The target was an MmcQ/YjbR family DNA-binding protein from Gammaproteobacteria.

Target sequence: MEQFKEYLLEKPFSLIDYPFGKEVMVFKVKGKMFATIGTDRLSGHYAINLKCDPDEAAALRDIYHAVSAGYHMNKRHWNTVVIDDSIARSEIERMIDNSFDLVVLTLPKKILKDMDDSNHG

Starting minibinder: PPLPLLPPASPERAALVRIIQRLKGATFGELAEVIIAELKARGVTEEEIEDLLEAYANRTPEEEAADAQ

In silico complex, binder last:
């Protein structure tokens, strides 16, 4: 779990928030949630919620028993990934990268320009 | 000059904020179950509740400050 928290924080402009209390870490890029880490109540394992293209989300759920529809999230766009060692670390990192990229695409153009502007400084 | 005033929160968002504040210390699952039950009782659809949860997570610093009042 600590390696995935670190991986999430290494994403550009990544910040942690606790809008729902300390049990759930919410990772945001420029104010928008791209991931959460919490505990899966059924298994007791940590679980990561990640944004995903709806067709890929359905495919991942078919491939991996540890992937299910986002818990209390829009089920068309979010998956829950249980961290039970059944999914390779590199595959979870790919899912994290994809979630981050999808959320960045939704950011207003002004914010995207500010993220790229190296002259603020 | 003072910061611009936020528009009034919807009744549904205000109810969401009160539930979150009331249930400090609950697990996320417990909080979500209460939110779903109470907002459905007010006629809010499950899709609207999911949208409200995401929007609340994405709240601005101005909204966060207003919620703390």
């Amino acid at each position: 779990m600590e390696q995935f928290k670190e991986y999430l924080l290494e994403k550009p402009f990544s910040l942690i928030d606790y809008p729902f209390g300390k049990e759930v870490m919410v990772f945001k890029v420029k104010g928008k949630m791209f991931a959460t880490i919490g505990t899966d109540r059924l298994s007791g394992h940590y679980a990561i919620n990640l944004k995903c293209d709806p067709d890929e989300a359905a495919a991942l759920r078919d491939i991996y028993h540890a992937v299910s529809a986002g818990y209390h999230m829009n089920k068309r766009h979010w998956n829950t990934v249980v961290i039970d060692d059944s999914i390779a670390r590199s595959e979870i990192e790919r899912m994290i990268d994809n979630s981050f990229d999808l959320v960045v695409l939704t950011l207003p153009k002004k914010i995207l320009k500010d993220m790229d502007d190296s002259n603020h400084g | 000059p003072p910061l611009p005033l936020l528009p009034p929160a919807s009744p549904e968002r205000a109810a969401l904020v009160r539930i979150i504040q009331r249930l400090k210390g609950a697990t996320f699952g417990e909080l979500a179950e209460v939110i779903i039950a109470e907002l459905k009782a007010r006629g809010v659809t499950e899709e609207e509740i999911e949208d409200l949860l995401e929007a609340y997570a994405n709240r601005t610093p101005e909204e966060e400050a207003a919620d703390a009042q």

Every structure and binding effect here was predicted by computer, not measured.

## Round 1

We began with T27→H + G29→Y + N58→Q. Binder T27 lay against target E23, G29 grazed target R41, and N58 hydrogen-bonded to the backbone of target M33. For this binder, predicted association was strongly disfavored relative to the starting design. No reliable pose emerged, so we could not single out a cause.

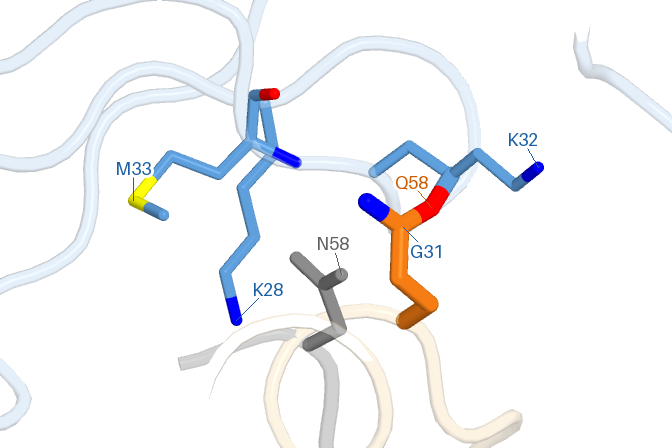
N58→Q near target K28, G31, K32 and M33, with the old side chain gray, the new one orange and target residues blue. Each close-up shows one of several predicted models, with close polar atoms joined by dashes; some don't hold up in repeat predictions, and the text doesn't count them.

## Round 2

Next came F28→Y + E50→A. Binder F28 nestled among target F20, V24, Y71 and H72, while E50 touched target H72, M73 and N74 and paired with K75. These edits left the predicted hold tighter, and both were kept. Y28 gave up target Y71 but hydrogen-bonded to H72, and A50 touched only M73. The added hydroxyl may have helped, as may the smaller side chain at 50.

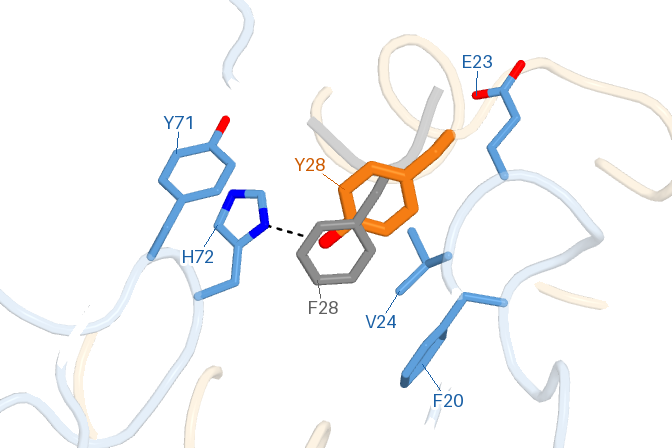
F28→Y among target F20, E23, V24, Y71 and H72.

## Round 3

Then we had L31→V + D51→T + N58→V. Binder L31 rested on target F20, D51 brushed N74, and N58 bonded to the M33 backbone. This binder was predicted to bind far worse than the best design so far. Its placement was uncertain. Valines can strain helices and lack hydrogen-bonding side chains, and either could have mattered.

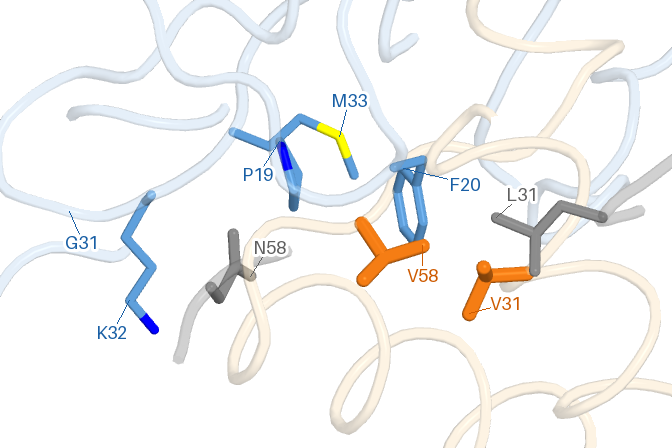
N58→V and L31→V, overlaid on the earlier pose, near target P19, F20, K32 and M33.

## Round 4

Consider Y56→V + R59→M. Binder Y56 covered target P19 and F20, and R59 formed a salt bridge with target D17. Predicted binding was sharply diminished. The model gave no dependable complex, perhaps because an aromatic ring and a charge pair disappeared together.

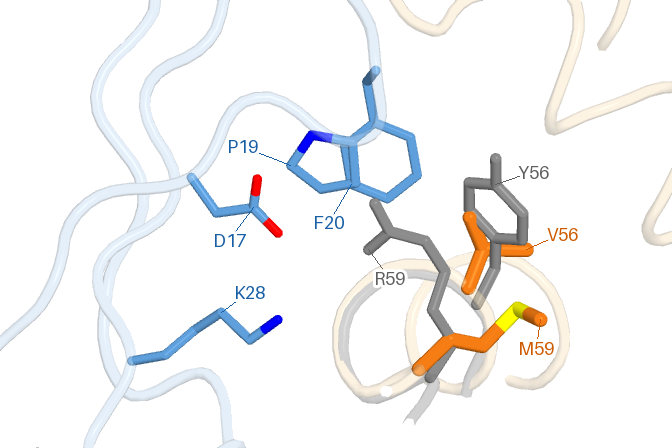
R59→M and Y56→V near target D17, P19, F20 and K28.

## Round 5

With L53→Q + N58→R, we changed a binder leucine lying on target F20 and the asparagine bonded to the target backbone. Predicted recognition was much poorer. No trustworthy pose appeared, though polar glutamine was plausibly an awkward neighbor for a phenyl ring. Every replacement of N58 had now fared badly, but never alone.

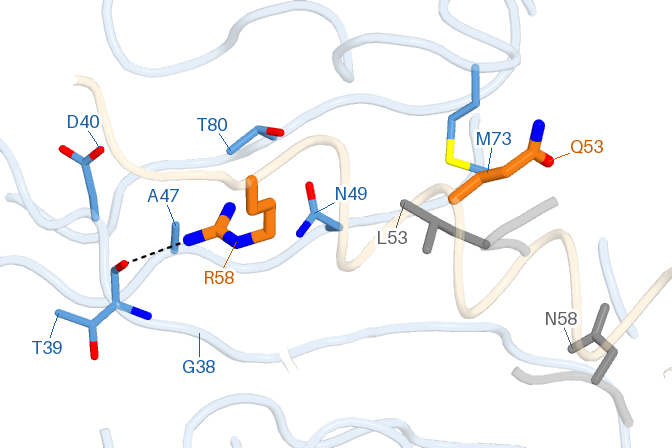
L53→Q and N58→R, drawn with target residues including T39, N49, M73 and T80.

## Round 6

I36→Y changed a binder residue that leaned on target H72. Predicted association was favored over the best design so far, and the edit stayed. The tyrosine touched that same histidine. Because the edit stood alone, it earned the credit, probably by offering a broader, flatter surface to the imidazole ring.

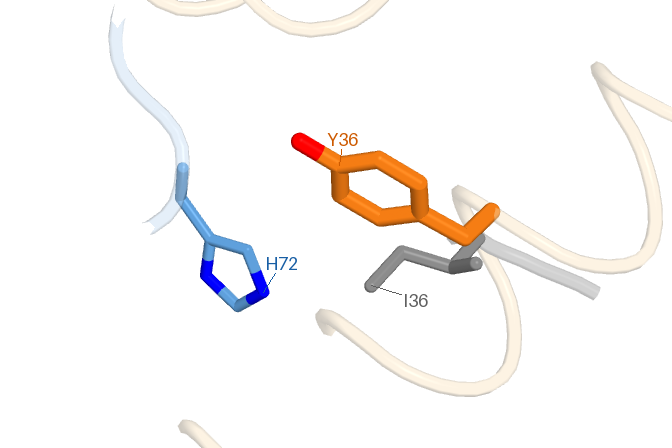
I36→Y beside target H72.

## Round 7

We turned to A32→L + L53→I. Binder A32 scarcely reached target H72, and L53 sat on target F20. The pair left the predicted hold far looser. L32 reached target Y71 and H72, and I53 still met F20, but binder Y28 lost H72 and binder D51 lost its bond to target N74. The new shapes may have displaced their neighbors.

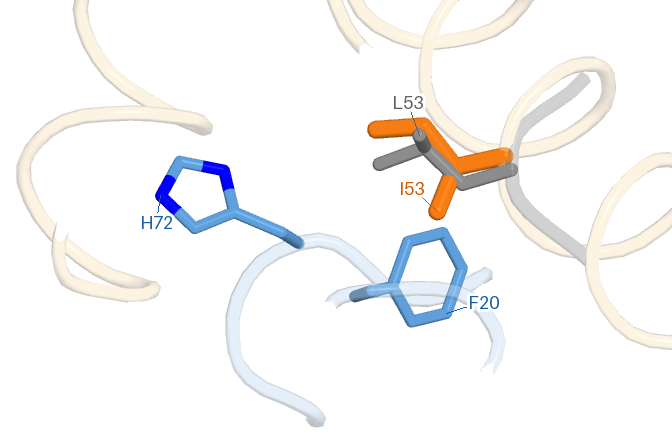
L53→I near target F20 and H72.

## Round 8

For L31→K + R59→A, binder L31 started against target F20, while R59 by now only skimmed target P19. The variant was expected to bind much worse than the best design so far. K31 hydrogen-bonded to the F20 backbone, and A59 made no lasting contact. That bond may have been poor compensation for leucine's nonpolar packing.

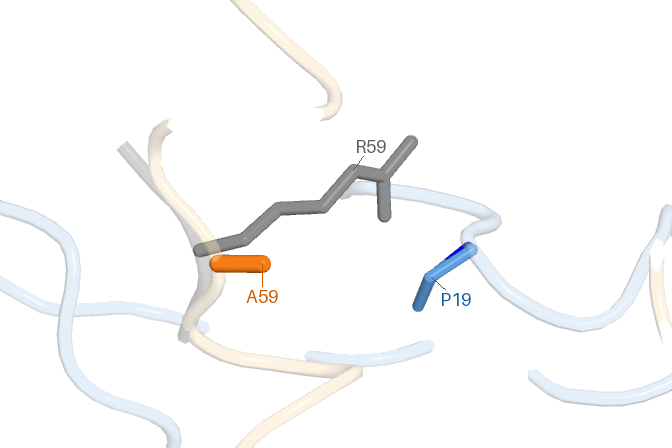
R59→A near target P19.

## Round 9

Next was A32→H + E54→V. Binder A32 lay at the edge of target H72, and E54 touched target M33 and W78, hydrogen-bonding to the latter. Modelled binding was greatly diminished. H32 met target Y71 and bonded to H72, but V54 kept only M33, and binder D51 released target N74. Those losses plausibly outweighed the gains.

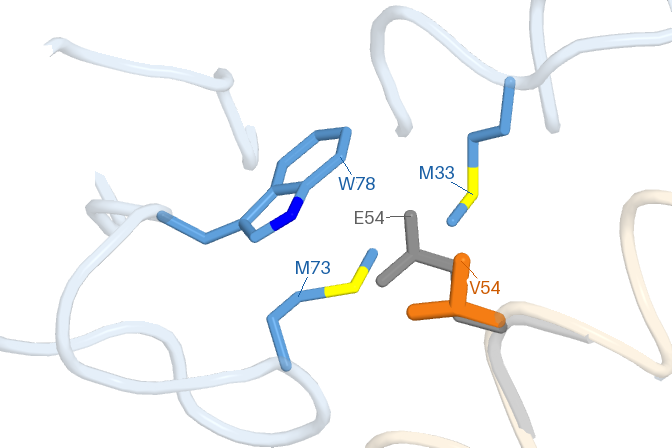
E54→V near target M33, M73 and W78.

## Round 10

Y28→F + L53→F placed phenylalanine at two binder positions touching target F20, with Y28 also bonded to target E23 and H72. Predicted recognition was far poorer. Both rings met F20, but position 28 lost its hydrogen bonds. That loss, crowding at 53, or both could have been responsible.

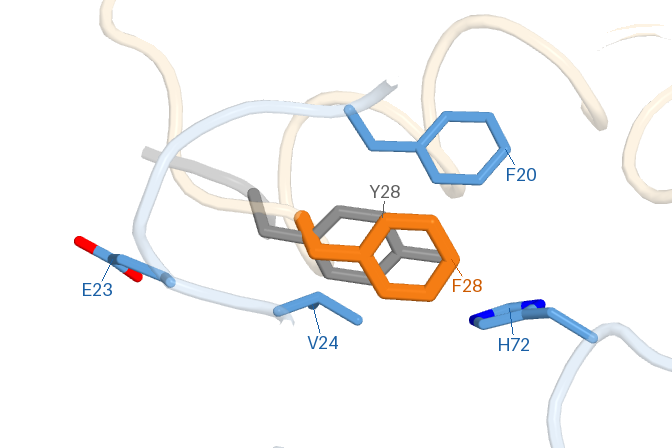
Y28→F among target F20, E23, V24 and H72.

## Round 11

In L53→H + E54→K, we replaced the binder's leucine on target F20 and its glutamate on target M33 and W78. Predicted association was heavily disfavored relative to the best design so far. The pose was unresolved. Chemically, histidine made a nonpolar contact more polar, and lysine could not accept tryptophan's hydrogen bond.

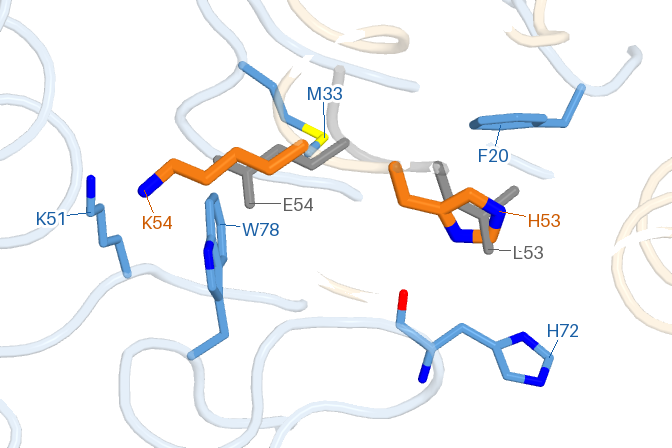
E54→K and L53→H, overlaid on the earlier pose, near target F20, M33, H72 and W78.

## Round 12

Then came Y36→R + A50→I + A57→N. Binder Y36 touched target H72, A50 touched M73, and A57 tucked against F20 and M33. The trio left the computed hold much looser. No convincing arrangement emerged. Enlarging two closely fitted alanines may have caused crowding, though the tyrosine vanished too.

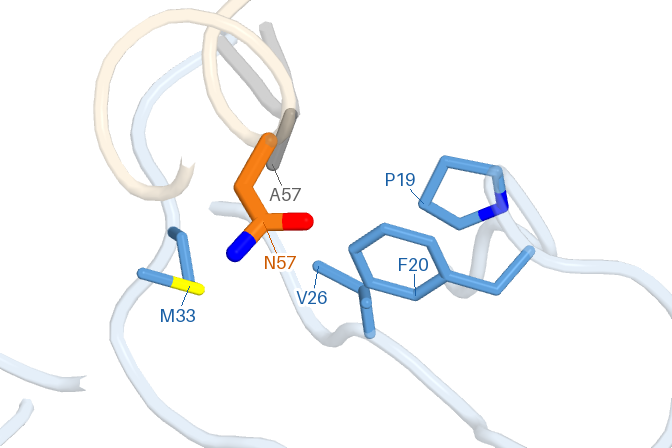
A57→N near target P19, F20, V26 and M33.

## Round 13

A32→K + Y56→V changed the binder alanine just short of target H72 and the tyrosine spanning target P19 and F20. This binder was predicted to bind far worse than the best design so far. K32 merely grazed target G70, V56 lost P19, and binder Y28 lost H72. As in round 4, valine may have been too small to replace the ring.

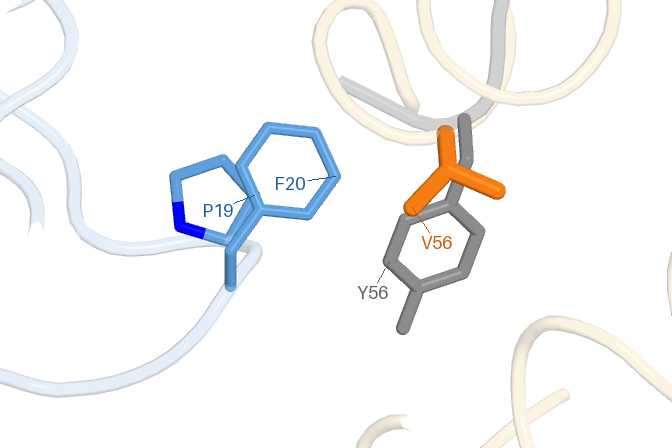
Y56→V near target P19 and F20.

## Round 14

We moved to G29→D + A32→M. Binder G29 hardly touched target E23 and R41, and A32 hardly touched H72. Predicted binding was enhanced, and both edits were carried forward. D29 formed a salt bridge with target R41, while M32 spanned target F20 and H72. Unlike the earlier replacements at 32, flexible methionine reached F20, which may have helped. Binder Y28 lost its hydrogen bond to H72, so that bond seemed dispensable.

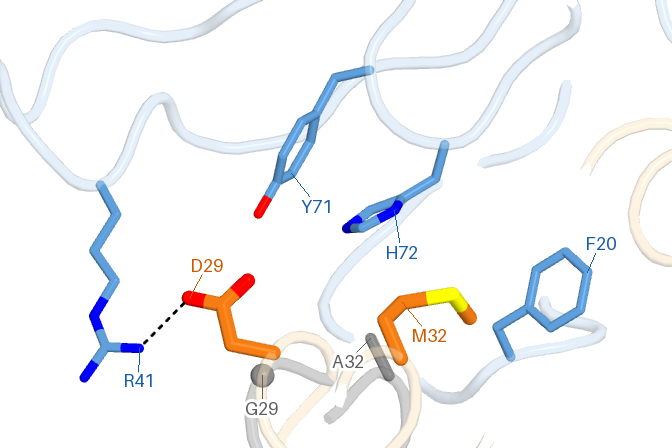
A32→M and G29→D near target F20, R41, Y71 and H72.

## Round 15

L53→F, on its own, enlarged the binder leucine resting on target F20. Predicted recognition was poorer than for the best design so far. F53 touched both F20 and H72, and binder Y36 gained a hydrogen bond to target H72. Those additions did not explain the decline, but the rigid ring may simply have fitted less comfortably.

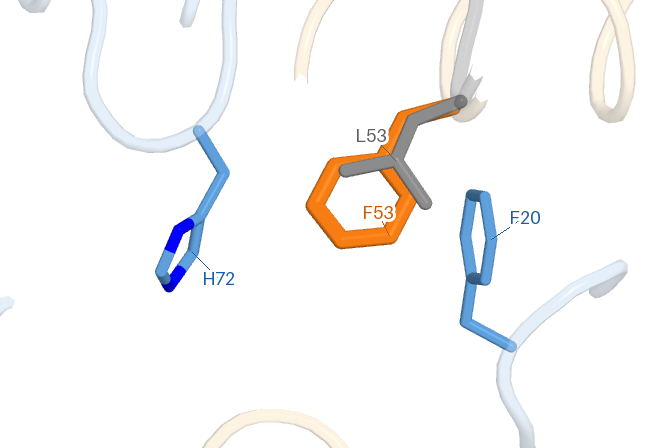
L53→F near target F20 and H72.

## Round 16

P4→A + V34→A + L39→H changed three binder residues with no persistent target contact. Predicted association was favored over the best design so far, and all three were retained. The new residues also stayed clear of the target. Elsewhere, binder E47 bonded to target N74 and R59 settled onto target P19, suggesting an indirect effect that no direct contact explained.

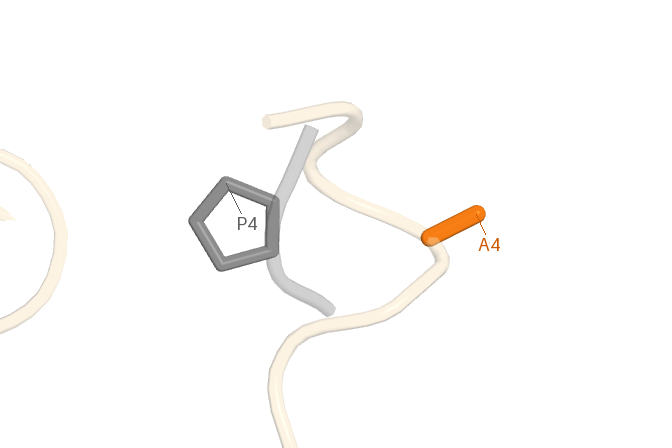
P4→A, with the preceding binder overlaid on the variant's pose and no target residue close enough to draw.

## Round 17

Now take D51→Q + Y56→W. Binder D51 hydrogen-bonded to target N74, and Y56 lay across target P19 and F20. The edits left the predicted hold looser. W56 kept both partners and bonded to the P19 backbone, but Q51 lost touch with the target. Bonds from binder E47 to target N74 and binder E54 to target W78 also disappeared, and these losses probably contributed.

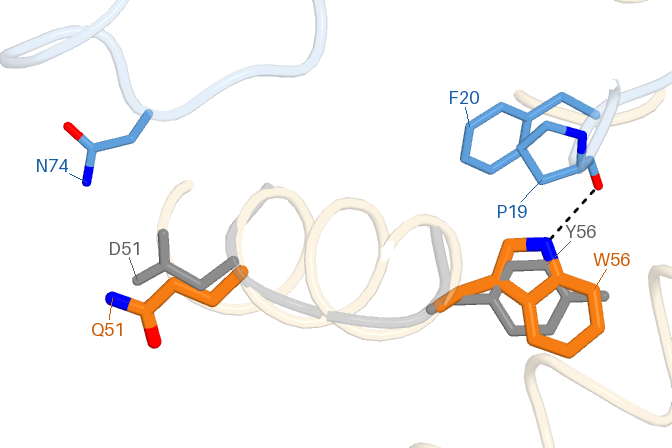
Y56→W and D51→Q near target P19, F20 and N74.

## What the target wanted

The best design came from round 16 and carried P4→A + F28→Y + G29→D + A32→M + V34→A + I36→Y + L39→H + E50→A. It had a confidently modelled interface and was predicted to bind far better than the start.

Final minibinder: PPLALLPPASPERAALVRIIQRLKGATYDELMEAIYAEHKARGVTEEEIADLLEAYANRTPEEEAADAQ

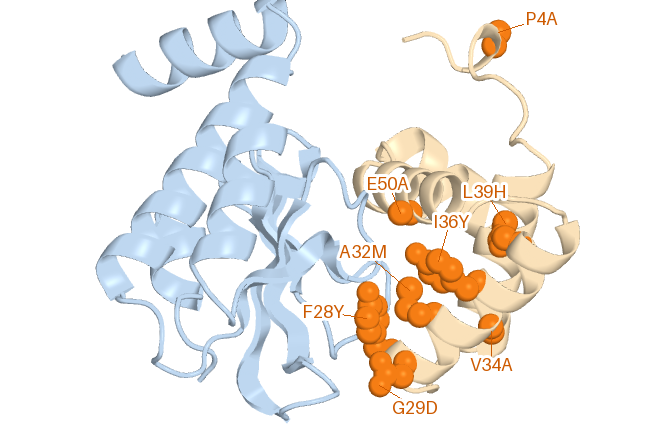
The whole final complex, with the target pale blue, the binder pale orange and side chains differing from the start as orange spheres.

The predictions favored a nonpolar cradle around target F20, built from binder I20, Y28, L31, M32, L53, Y56 and A57. Target H72 suited tyrosines at binder 28 and 36, with methionine at 32. Alanines at binder 50 and 57 fitted against target M73 and M33.

Around that core, the favored design placed polar partners: binder D29 for target R41, E47 and D51 for N74, E54 for W78, N58 for the M33 backbone, and R59 for D17.

The predictions argued against phenylalanine at binder 53. More tentatively, since these edits came in groups, they discouraged polar residues at 31 or 53, valine at 56, larger residues at 50 and 57, and replacing E54 or N58. Extra contacts alone did not ensure better predicted binding, especially when established ones were lost.